The target is a RidA family protein from Alphaproteobacteria.

Target sequence, possibly one domain of the protein: MSEAGRDRLRVTTGAPWEDLVAYRRAVRVGDQVFVAGTVAVDDAGQPFAPGDAGAQASRCLEIIAQALEKAGSHISHVVRTRLFVIDMSLETQRAVGQAHRKVFADFPPACSMIGVAALAGPDFIIEIEADAVIPPGA

Starting binder, a nanobody of 118 residues, numbered straight along the chain: QVQLVETGGGLVQAGGSLRLSCATSGFKIRYSISGWYRQAPGKERELVASIDFVGFTDYADSVKGRFTISRDNAKNTISLEMNSLKPDDTAVYYCNIKSVFGEGVDNWGQGTQVTVSS

Modelled complex:
């Protein structure tokens, strides 16, 4: 479900956390879409694939793609990704990088991968945020 | 499979205390809003207390200062400490959970009867 505001479109999933801390899944302003930091959750909102950084990265990107479509955009419009990881091991970098490449090989965004101390809970290894710019005449 | 089982109900004298417990399985309550609701005969189910995934609590005005909700993420349990009980607290008490990050689909227990005599 998306919320329309004057000059802004706000995408919601109905998740209670959105209202509790005042955020939305994505916000669109004109041709720009800002997708909230996304952790890997299944359809029931439970952690997806704990311990598997690659599977979690792919799931994050799937959720981001769904949010972009609800905003009238598409995953190919993404111009910036930020990848926040708990453990910056070479194994994690490789697994996350491969998941990212699988999605973005034909339209690579500007990307940052950053090690962080903690995420929303111990079952999450990665959080991804994305910004998109819808091309003219798209 | 998600399961919620309430225990701790019963008959108690006015002014007494009870502790309700909700054992949950099939998901992690750490990522949920947890709550206790109650329903007296002929009335709508009402929120009694809730606790969100970062620990903020909310209480019905009628129970503030008397009831305390808590949770134990390691044991996957939610508790309601009920003090200074009144006959008006008589109801079936239901445990409820909903996911914080997904659609807020409610999961309910079967309920436990609390009867406050006076």
């Amino acid at each position: 479900m998306s919320e329309a505001g004057r000059d802004r479109l706000r995408v919601t999933t109905g998740a209670p956390w959105e209202d509790l801390v005042a955020y939305r899944r994505a916000v669109r302003v004109g041709d720009q879409v800002f997708v909230a930091g996304t952790v890997a959750v299944d359809d029931a909102g439970q952690p997806f694939a704990p311990g598997d950084a690659g599977a979690q990265a792919s799931r994050c990107l799937e959720i981001i793609a769904q949010a972009l479509e609800k905003a009238g955009s598409h995953i190919s419009h993404v111009v910036r990704t930020r990848l926040f990881v708990i453990d910056m091991s070479l194994e994690t970098q490789r697994a996350v990088g491969q998941a990212h490449r699988k999605v973005f090989a034909d339209f690579p965004p500007a990307c940052s991968m950053i090690g962080v101390a903690a995420l929303a809970g111990p079952d999450f290894i990665i959080e991804i945020e994305a910004d998109a710019v819808i091309p003219p005449g798209a | 499979q998600v399961q919620l089982v309430e225990t701790g109900g019963g008959l108690v004298q006015a002014g007494g205390s009870l502790r309700l417990s909700c054992a949950t399985s099939g998901f992690k309550i750490r990522y949920s809003i947890s709550g206790w609701y109650r329903q007296a005969p002929g009335k709508e189910r009402e929120l009694v207390a809730s606790i969100d995934f970062v620990g903020f609590t909310d209480y019905a005005d009628s129970v503030k200062g008397r009831f305390t909700i808590s949770r134990d993420n390691a044991k996957n349990t939610i508790s309601l400490e009920m003090n200074s009980l009144k006959p008006d607290d008589t109801a079936v008490y239901y445990c409820n959970i909903k996911s914080v990050f997904g659609e807020g689909v409610d999961n309910w227990g079967q309920g436990t009867q609390v009867t406050v005599s006076s």

The structures here, and every call of better or worse binding, came from computation; no measurement has confirmed them.

## F27L, S32R

Both swaps sat in CDR1. F27 packed on the target's Q46, while S32 had no steady contact with the target. F27L kept a greasy side chain but removed the ring; S32R added a long, charged one.

According to the prediction, F27L with S32R made the binder far worse at holding the target, so the starting design remained the running best. The variant's contacts could not be placed reliably. Losing the aromatic ring over Q46 may have contributed, but the two swaps were not separated.

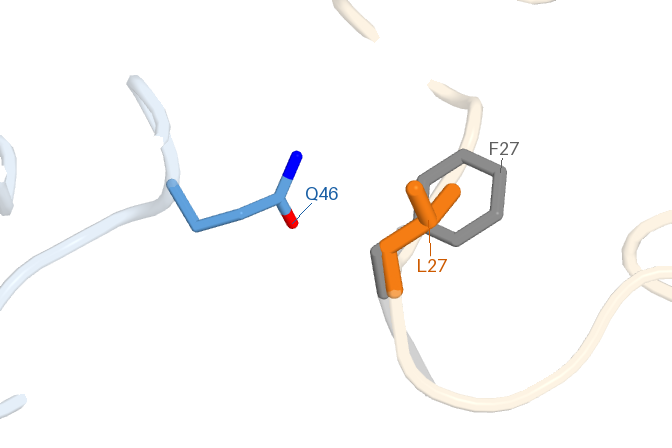
Close-up of F27L by the target's Q46, with the old side chain gray, the new one orange and the target blue, the variant laid onto the earlier design's pose. Throughout, dashed lines are the polar contacts of just the one model drawn; only those that persist from model to model count as bonds in the text.

## K28Q, Y31L, S32L, V54I

In CDR1, K28 made a backbone H-bond to the target's Q46 and a side-chain salt bridge with its D123. Y31 packed on P47, G121, D123 and F124 and hydrogen-bonded to D123, both side chain and backbone. S32 touched nothing steadily. In CDR2, V54 packed on W17.

Summary for K28Q, Y31L, S32L and V54I: a large predicted setback. No trustworthy set of new contacts emerged. Leucine cannot form the hydrogen bonds that Y31 made to D123, which is one plausible reason among four simultaneous changes.

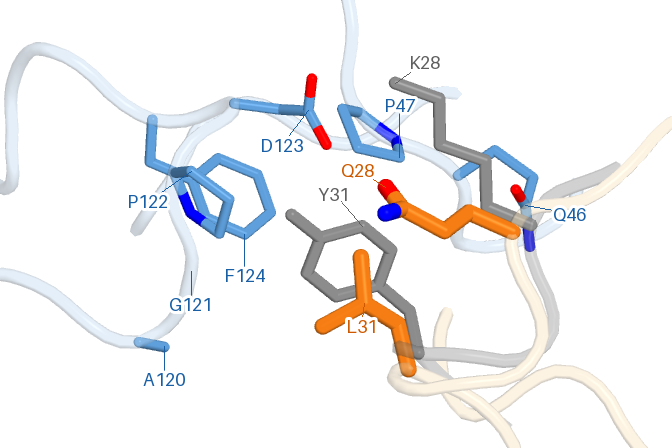
Close-up of Y31L and K28Q near target residues Q46, P47, G121, D123 and F124, the variant laid onto the earlier design's pose.

## K28Y, Y31H, V54M, S99H

This variant again replaced K28, Y31 and V54, whose contacts were those just described. It also changed S99 in CDR3, whose side chain hydrogen-bonded to the backbone of the target's A44 and G45.

If these four swaps were engineered into the binder, the target was predicted to find it a much looser partner. The model gave no dependable view of the new side chains. Histidine is smaller than tyrosine and lacks its hydroxyl, so it may have filled the P47–F124 area less well; the share of each swap is unknown.

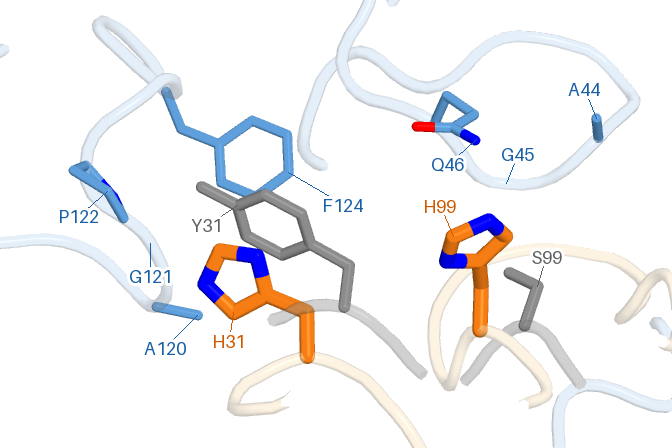
Close-up of Y31H and S99H near target residues A44, G45, Q46, G121 and F124.

## F27S, Y31W, D52P, F53N

F27 packed on the target's Q46, and Y31 held P47, G121, D123 and F124. In CDR2, D52 came only marginally near L20, while F53 packed on W17.

According to the prediction, the four swaps together made the binder far worse at holding the target. Where the new residues settled was unclear. Tryptophan kept an aromatic ring at position 31 but not the hydroxyl, and asparagine put a small polar group where F53 had met W17; either could have hurt.

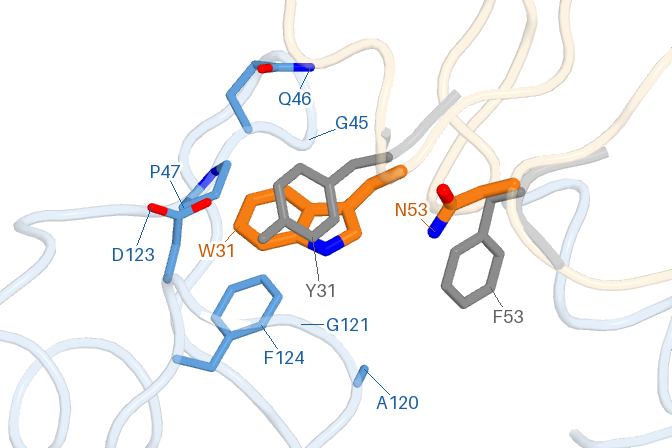
Close-up of Y31W and F53N near target residues Q46, P47, G121, D123 and F124, the variant laid onto the earlier design's pose.

## Y31A, F101W

Y31 was the CDR1 tyrosine on P47, G121, D123 and F124. F101, in CDR3, packed on the target's W17, V41 and F124. One swap cut a large side chain to a stub; the other enlarged an aromatic one.

Summary for Y31A with F101W: a large setback, as predicted. The new contacts could not be read with confidence. Alanine has neither the ring nor the hydroxyl of Y31, a likely cost, though the bulkier tryptophan may have added its own.

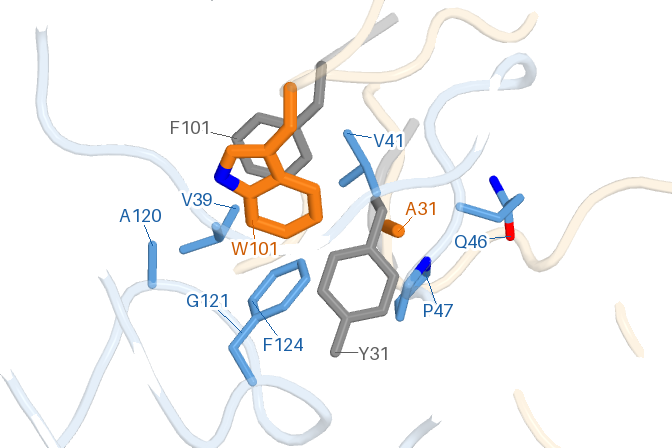
Close-up of F101W and Y31A near target residues V39, V41, P47, G121 and F124.

## F53I, S99M, V100L, F101N

F53 packed on the target's W17, and S99 hydrogen-bonded to the backbone of A44 and G45. V100 packed on W17 and shared a backbone-to-backbone H-bond with it. F101 packed on W17, V41 and F124.

If these swaps were engineered in, the target was predicted to find the binder a looser partner, though the drop was less severe than in the variants above. The altered loop had no well-defined placement. Polar asparagine is a poor match for the greasy surface under F101, which may explain part of the loss.

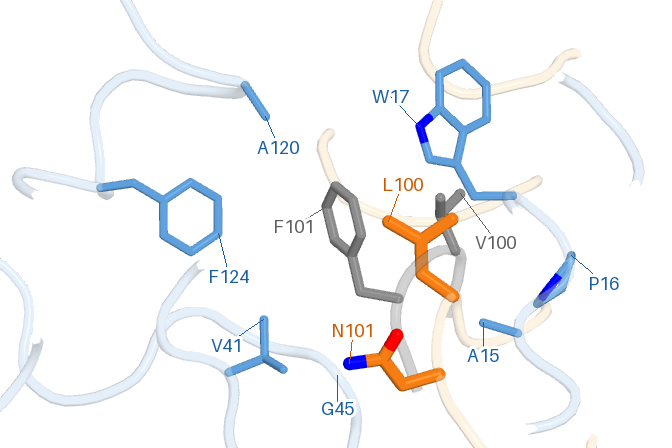
Close-up of F101N and V100L near target residues W17, V41, G45 and F124, the variant laid onto the earlier design's pose.

## F53M, G102K

F53 packed on the target's W17 from CDR2. G102, in CDR3, made only glancing contact with G14, A15, P16 and G45.

According to the prediction, F53M with G102K made the binder better at holding the target. Both swaps were carried forward as the new running best. M53 stayed on W17, and K102 packed on D43 and G45, although its charge also lay close to the like charge of R59. Nearby, E103 gained G14 and V105 gained A44, while I33 and K98 lost P16 and S99 lost its H-bond to A44. Attraction between K102 and acidic D43 probably helped, but the pair was not split.

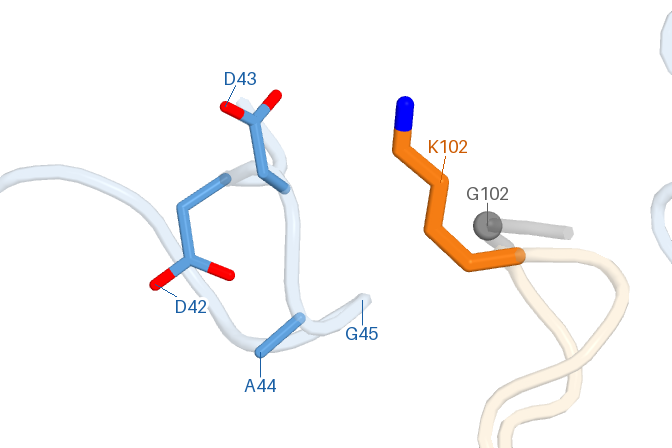
Close-up of G102K near target residues D42, D43, A44 and G45.

## I33L, M53V, F101M, K102T

In the running best, I33 packed on the target's L20 and M53 on W17. F101 now packed on V41, G45 and F124, and K102 on D43 and G45.

Summary for the four swaps: a large predicted setback. L33 lost steady contact, V53 stayed on W17, and M101 kept V41 and F124 but not G45. T102 hydrogen-bonded to the backbone of D43 and G45, yet carried no positive charge to set against D43, which may be part of the reason.

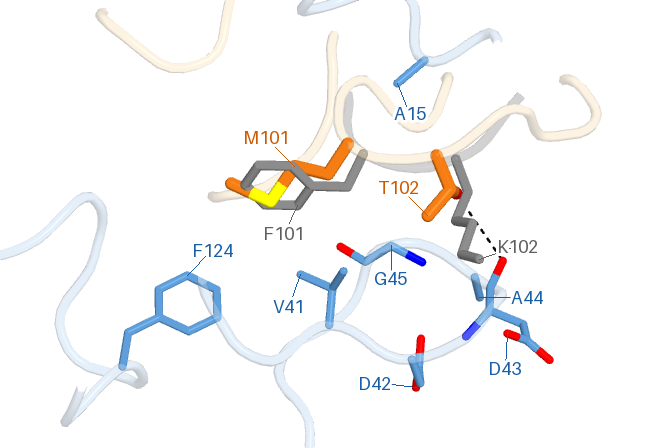
Close-up of K102T and F101M near target residues V41, D43, G45 and F124.

## V54L, V100A, F101Y, E103K

V54 packed on the target's W17. V100 did too, with its backbone-to-backbone H-bond. F101 packed on V41, G45 and F124, and E103 on G14.

If these swaps were engineered in, the target was predicted to find the binder a tighter partner. All four joined the running best. L54 and A100 stayed on W17, A100 with the backbone bond intact, and K103 stayed on G14. Y101 packed on W17, V39, V41, G45 and F124 and hydrogen-bonded to W17; I33 regained P16. The tyrosine's added hydroxyl, which makes that new bond possible, is a reasonable explanation, but not an isolated one.

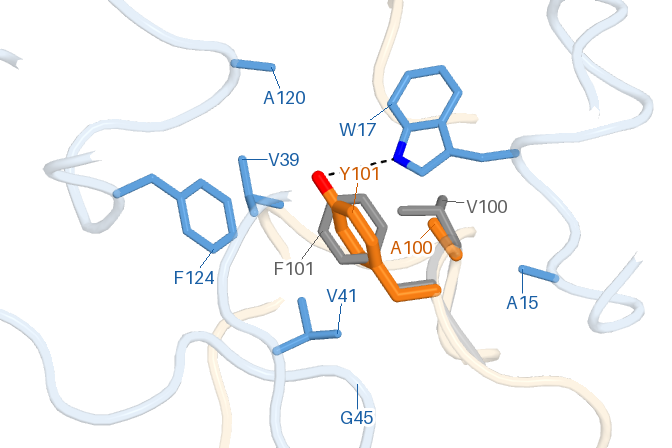
Close-up of F101Y and V100A near target residues W17, V39, V41, G45 and F124.

## M53F, K102E

M53 packed on the target's W17, and K102 on D43 and G45 with R59 nearby. M53F restored the residue of the starting design; K102E reversed a charge.

According to the prediction, this pair made the binder far worse at holding the target. F53 packed on both W17 and L20, so contact there was not lost. E102 only grazed its surroundings, including D42 and D43, and repulsion between these acidic groups is the likelier cause.

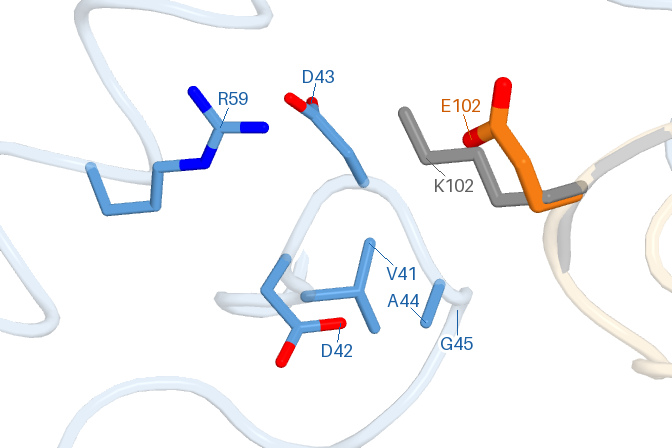
Close-up of K102E near target residues D42, D43, G45 and R59.

## L54N, K102E

K102E appeared again, now with L54N in CDR2, where L54 packed on the target's W17.

Summary for L54N with K102E: a large setback, by prediction. N54 still touched W17, and E102 packed on D43 but no longer on G45. Elsewhere, K28 stopped packing on D123 and Y101 lost its H-bond to W17. Like charges at E102 and D43 again offer a simple reason, with polar N54 a possible contributor.

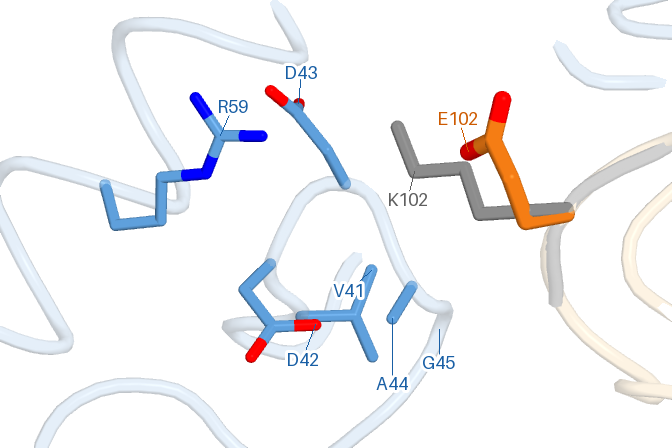
Close-up of K102E, paired here with L54N, near target residues D42, D43, G45 and R59.

## R30L, I33P, Y101F, K103Y

In CDR1, R30 packed on the target's P122 and I33 on P16. In CDR3, Y101 packed on W17, V39, V41, G45 and F124 and hydrogen-bonded to W17, while K103 packed on G14.

If these swaps were engineered in, the target was predicted to find the binder a much looser partner. The resulting interface was too uncertain to describe. Phenylalanine cannot replace the tyrosine's H-bond to W17, and proline may have stiffened CDR1; neither effect was isolated.

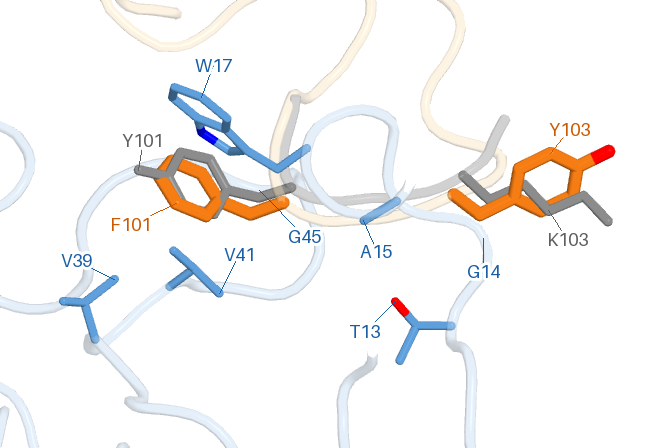
Close-up of Y101F and K103Y near target residues G14, W17, V39, V41 and G45.

## Y31G, D52Q, Y101S, K102L

Y31 held the target's P47, G121, D123 and F124. D52 packed on L20 in the running best, Y101 on the W17–V41 area, and K102 on D43 and G45.

According to the prediction, the combination made the binder far worse at holding the target. Its new contacts remained unresolved. Glycine and serine removed two large aromatic side chains at once, which probably left much of the surface uncovered.

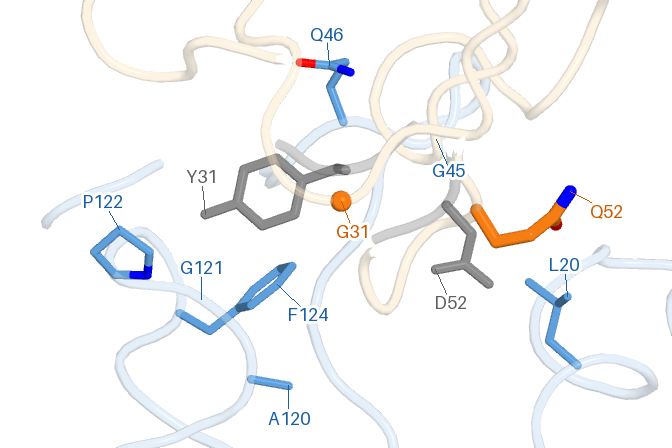
Close-up of Y31G and D52Q near target residues L20, Q46, G121, P122 and F124, the variant laid onto the earlier design's pose.

## Y101L, K102Y

Y101 packed on the target's W17, V39, V41, G45 and F124 and hydrogen-bonded to W17. Its neighbor K102 packed on D43 and G45.

Summary for Y101L with K102Y: a large predicted setback. L101 kept W17, V41 and F124 only. Y102 found T13, V41 and I63 and an H-bond to Q66, but K103 lost G14 and V105 lost A44. The new contacts evidently did not compensate in the prediction, perhaps because leucine lacks the hydroxyl and lysine's charge was gone.

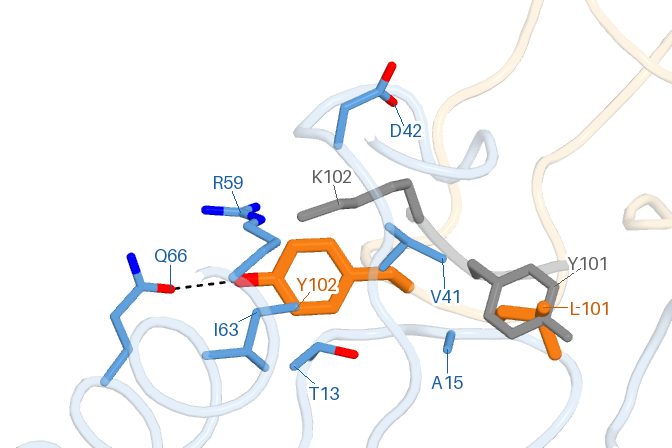
Close-up of K102Y and Y101L near target residues T13, V41, I63 and Q66.

## I33D, L54G, Y101F, V105A

I33 packed on the target's P16, L54 on W17, and V105 on A44. Y101 held W17 and its neighbors, H-bond included.

If these swaps were engineered in, the target was predicted to find the binder a much looser partner. No firm contacts could be assigned. I33D put a charge where a greasy side chain had met proline, and that mismatch is a plausible part of the loss.

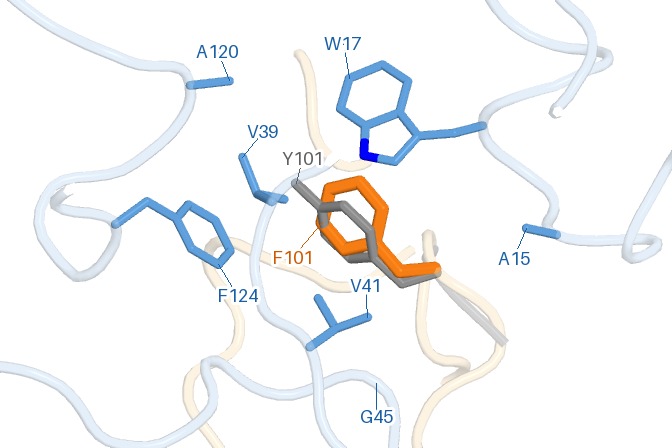
Close-up of Y101F near target residues W17, V39, V41, G45 and F124, the variant laid onto the earlier design's pose.

## R30S, L54I

R30 packed on the target's P122, and L54 on W17.

According to the prediction, R30S with L54I made the binder worse at holding the target, by a plain rather than a large margin. S30 had no steady contact, while I54 stayed on W17. Serine is probably too short to replace arginine's reach to P122, though L54I may also have counted.

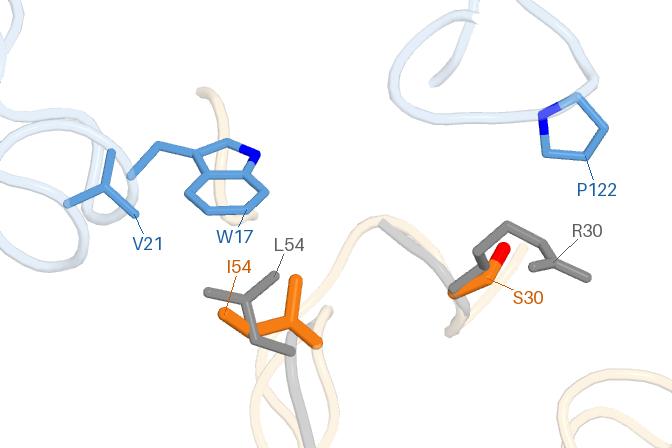
Close-up of L54I and R30S near target residues W17, V21 and P122.

## F27Y, K28W

F27 packed on the target's Q46. K28 made its backbone H-bond to Q46, packed on D123 and formed the salt bridge with it.

Summary for F27Y with K28W: a neutral change, by prediction, so the running best stayed as it was. Y27 kept Q46 and added a side-chain H-bond to the backbone of A44. W28 kept the backbone bond but lost D123. The gain at one position may have offset the loss at the other.

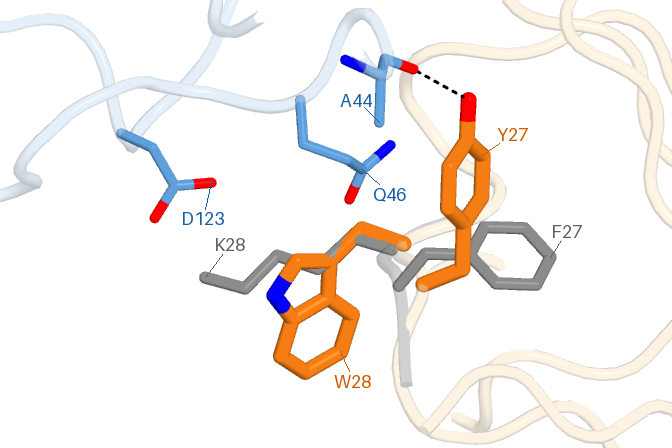
Close-up of K28W and F27Y near target residues A44, Q46 and D123.

## Y31R, Y101F

Y31 packed on the target's P47, G121, D123 and F124 with H-bonds to D123; Y101 packed around W17 and V41 and hydrogen-bonded to W17.

If both swaps were engineered in, the target was predicted to find the binder a much looser partner. The model did not settle on a reliable arrangement. Arginine could in principle attract D123, but it has no aromatic ring, and Y101F removed another hydroxyl.

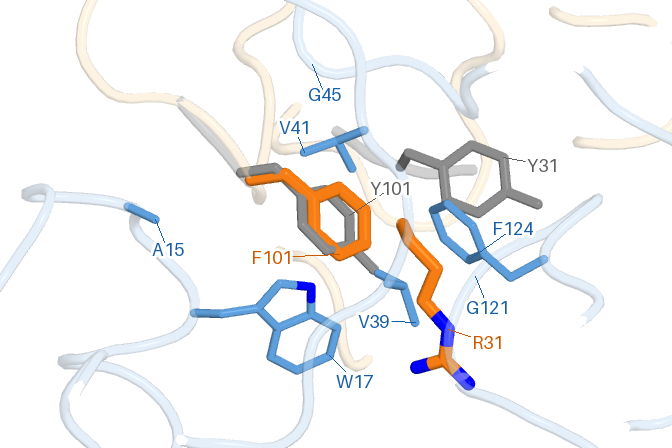
Close-up of Y101F and Y31R near target residues W17, V41, G45, G121 and F124.

## The final design

The overall best carried F53M, G102K, V54L, V100A, F101Y and E103K. It was predicted to bind far better than the starting design, with moderate confidence in its interface.

Final sequence: QVQLVETGGGLVQAGGSLRLSCATSGFKIRYSISGWYRQAPGKERELVASIDMLGFTDYADSVKGRFTISRDNAKNTISLEMNSLKPDDTAVYYCNIKSAYKKGVDNWGQGTQVTVSS

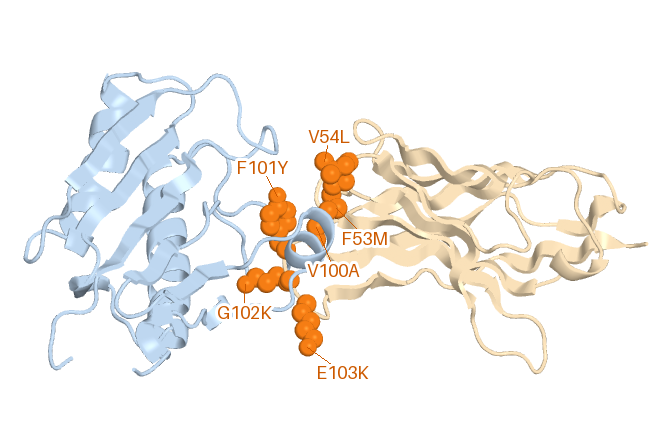
The whole final complex, target pale blue and binder pale orange, with the side chains that differ from the start as orange spheres.

## What this target wants from a binder

The predictions favor large aromatic side chains with a hydroxyl at 31 and 101: Y31 against the target's P47, G121, D123 and F124, and Y101 against W17, V39, V41, G45 and F124. Every replacement tried at either tyrosine came in a losing variant, always with other swaps.

Position 102 favors lysine beside D43. Acidic, greasy and uncharged polar replacements all appeared in losing variants, and glutamate did so twice. Around W17, the best design used M53, L54 and a small A100 that kept its backbone bond; polar residues at 53 or 54 are best avoided. At the edges, an aromatic residue at 27, R30 on P122 and a greasy I33 on P16 look worth keeping. Position 28 seems more tolerant, since losing its salt bridge was neutral when F27Y came with it. Because swaps were nearly always grouped, these are leanings rather than rules for single residues.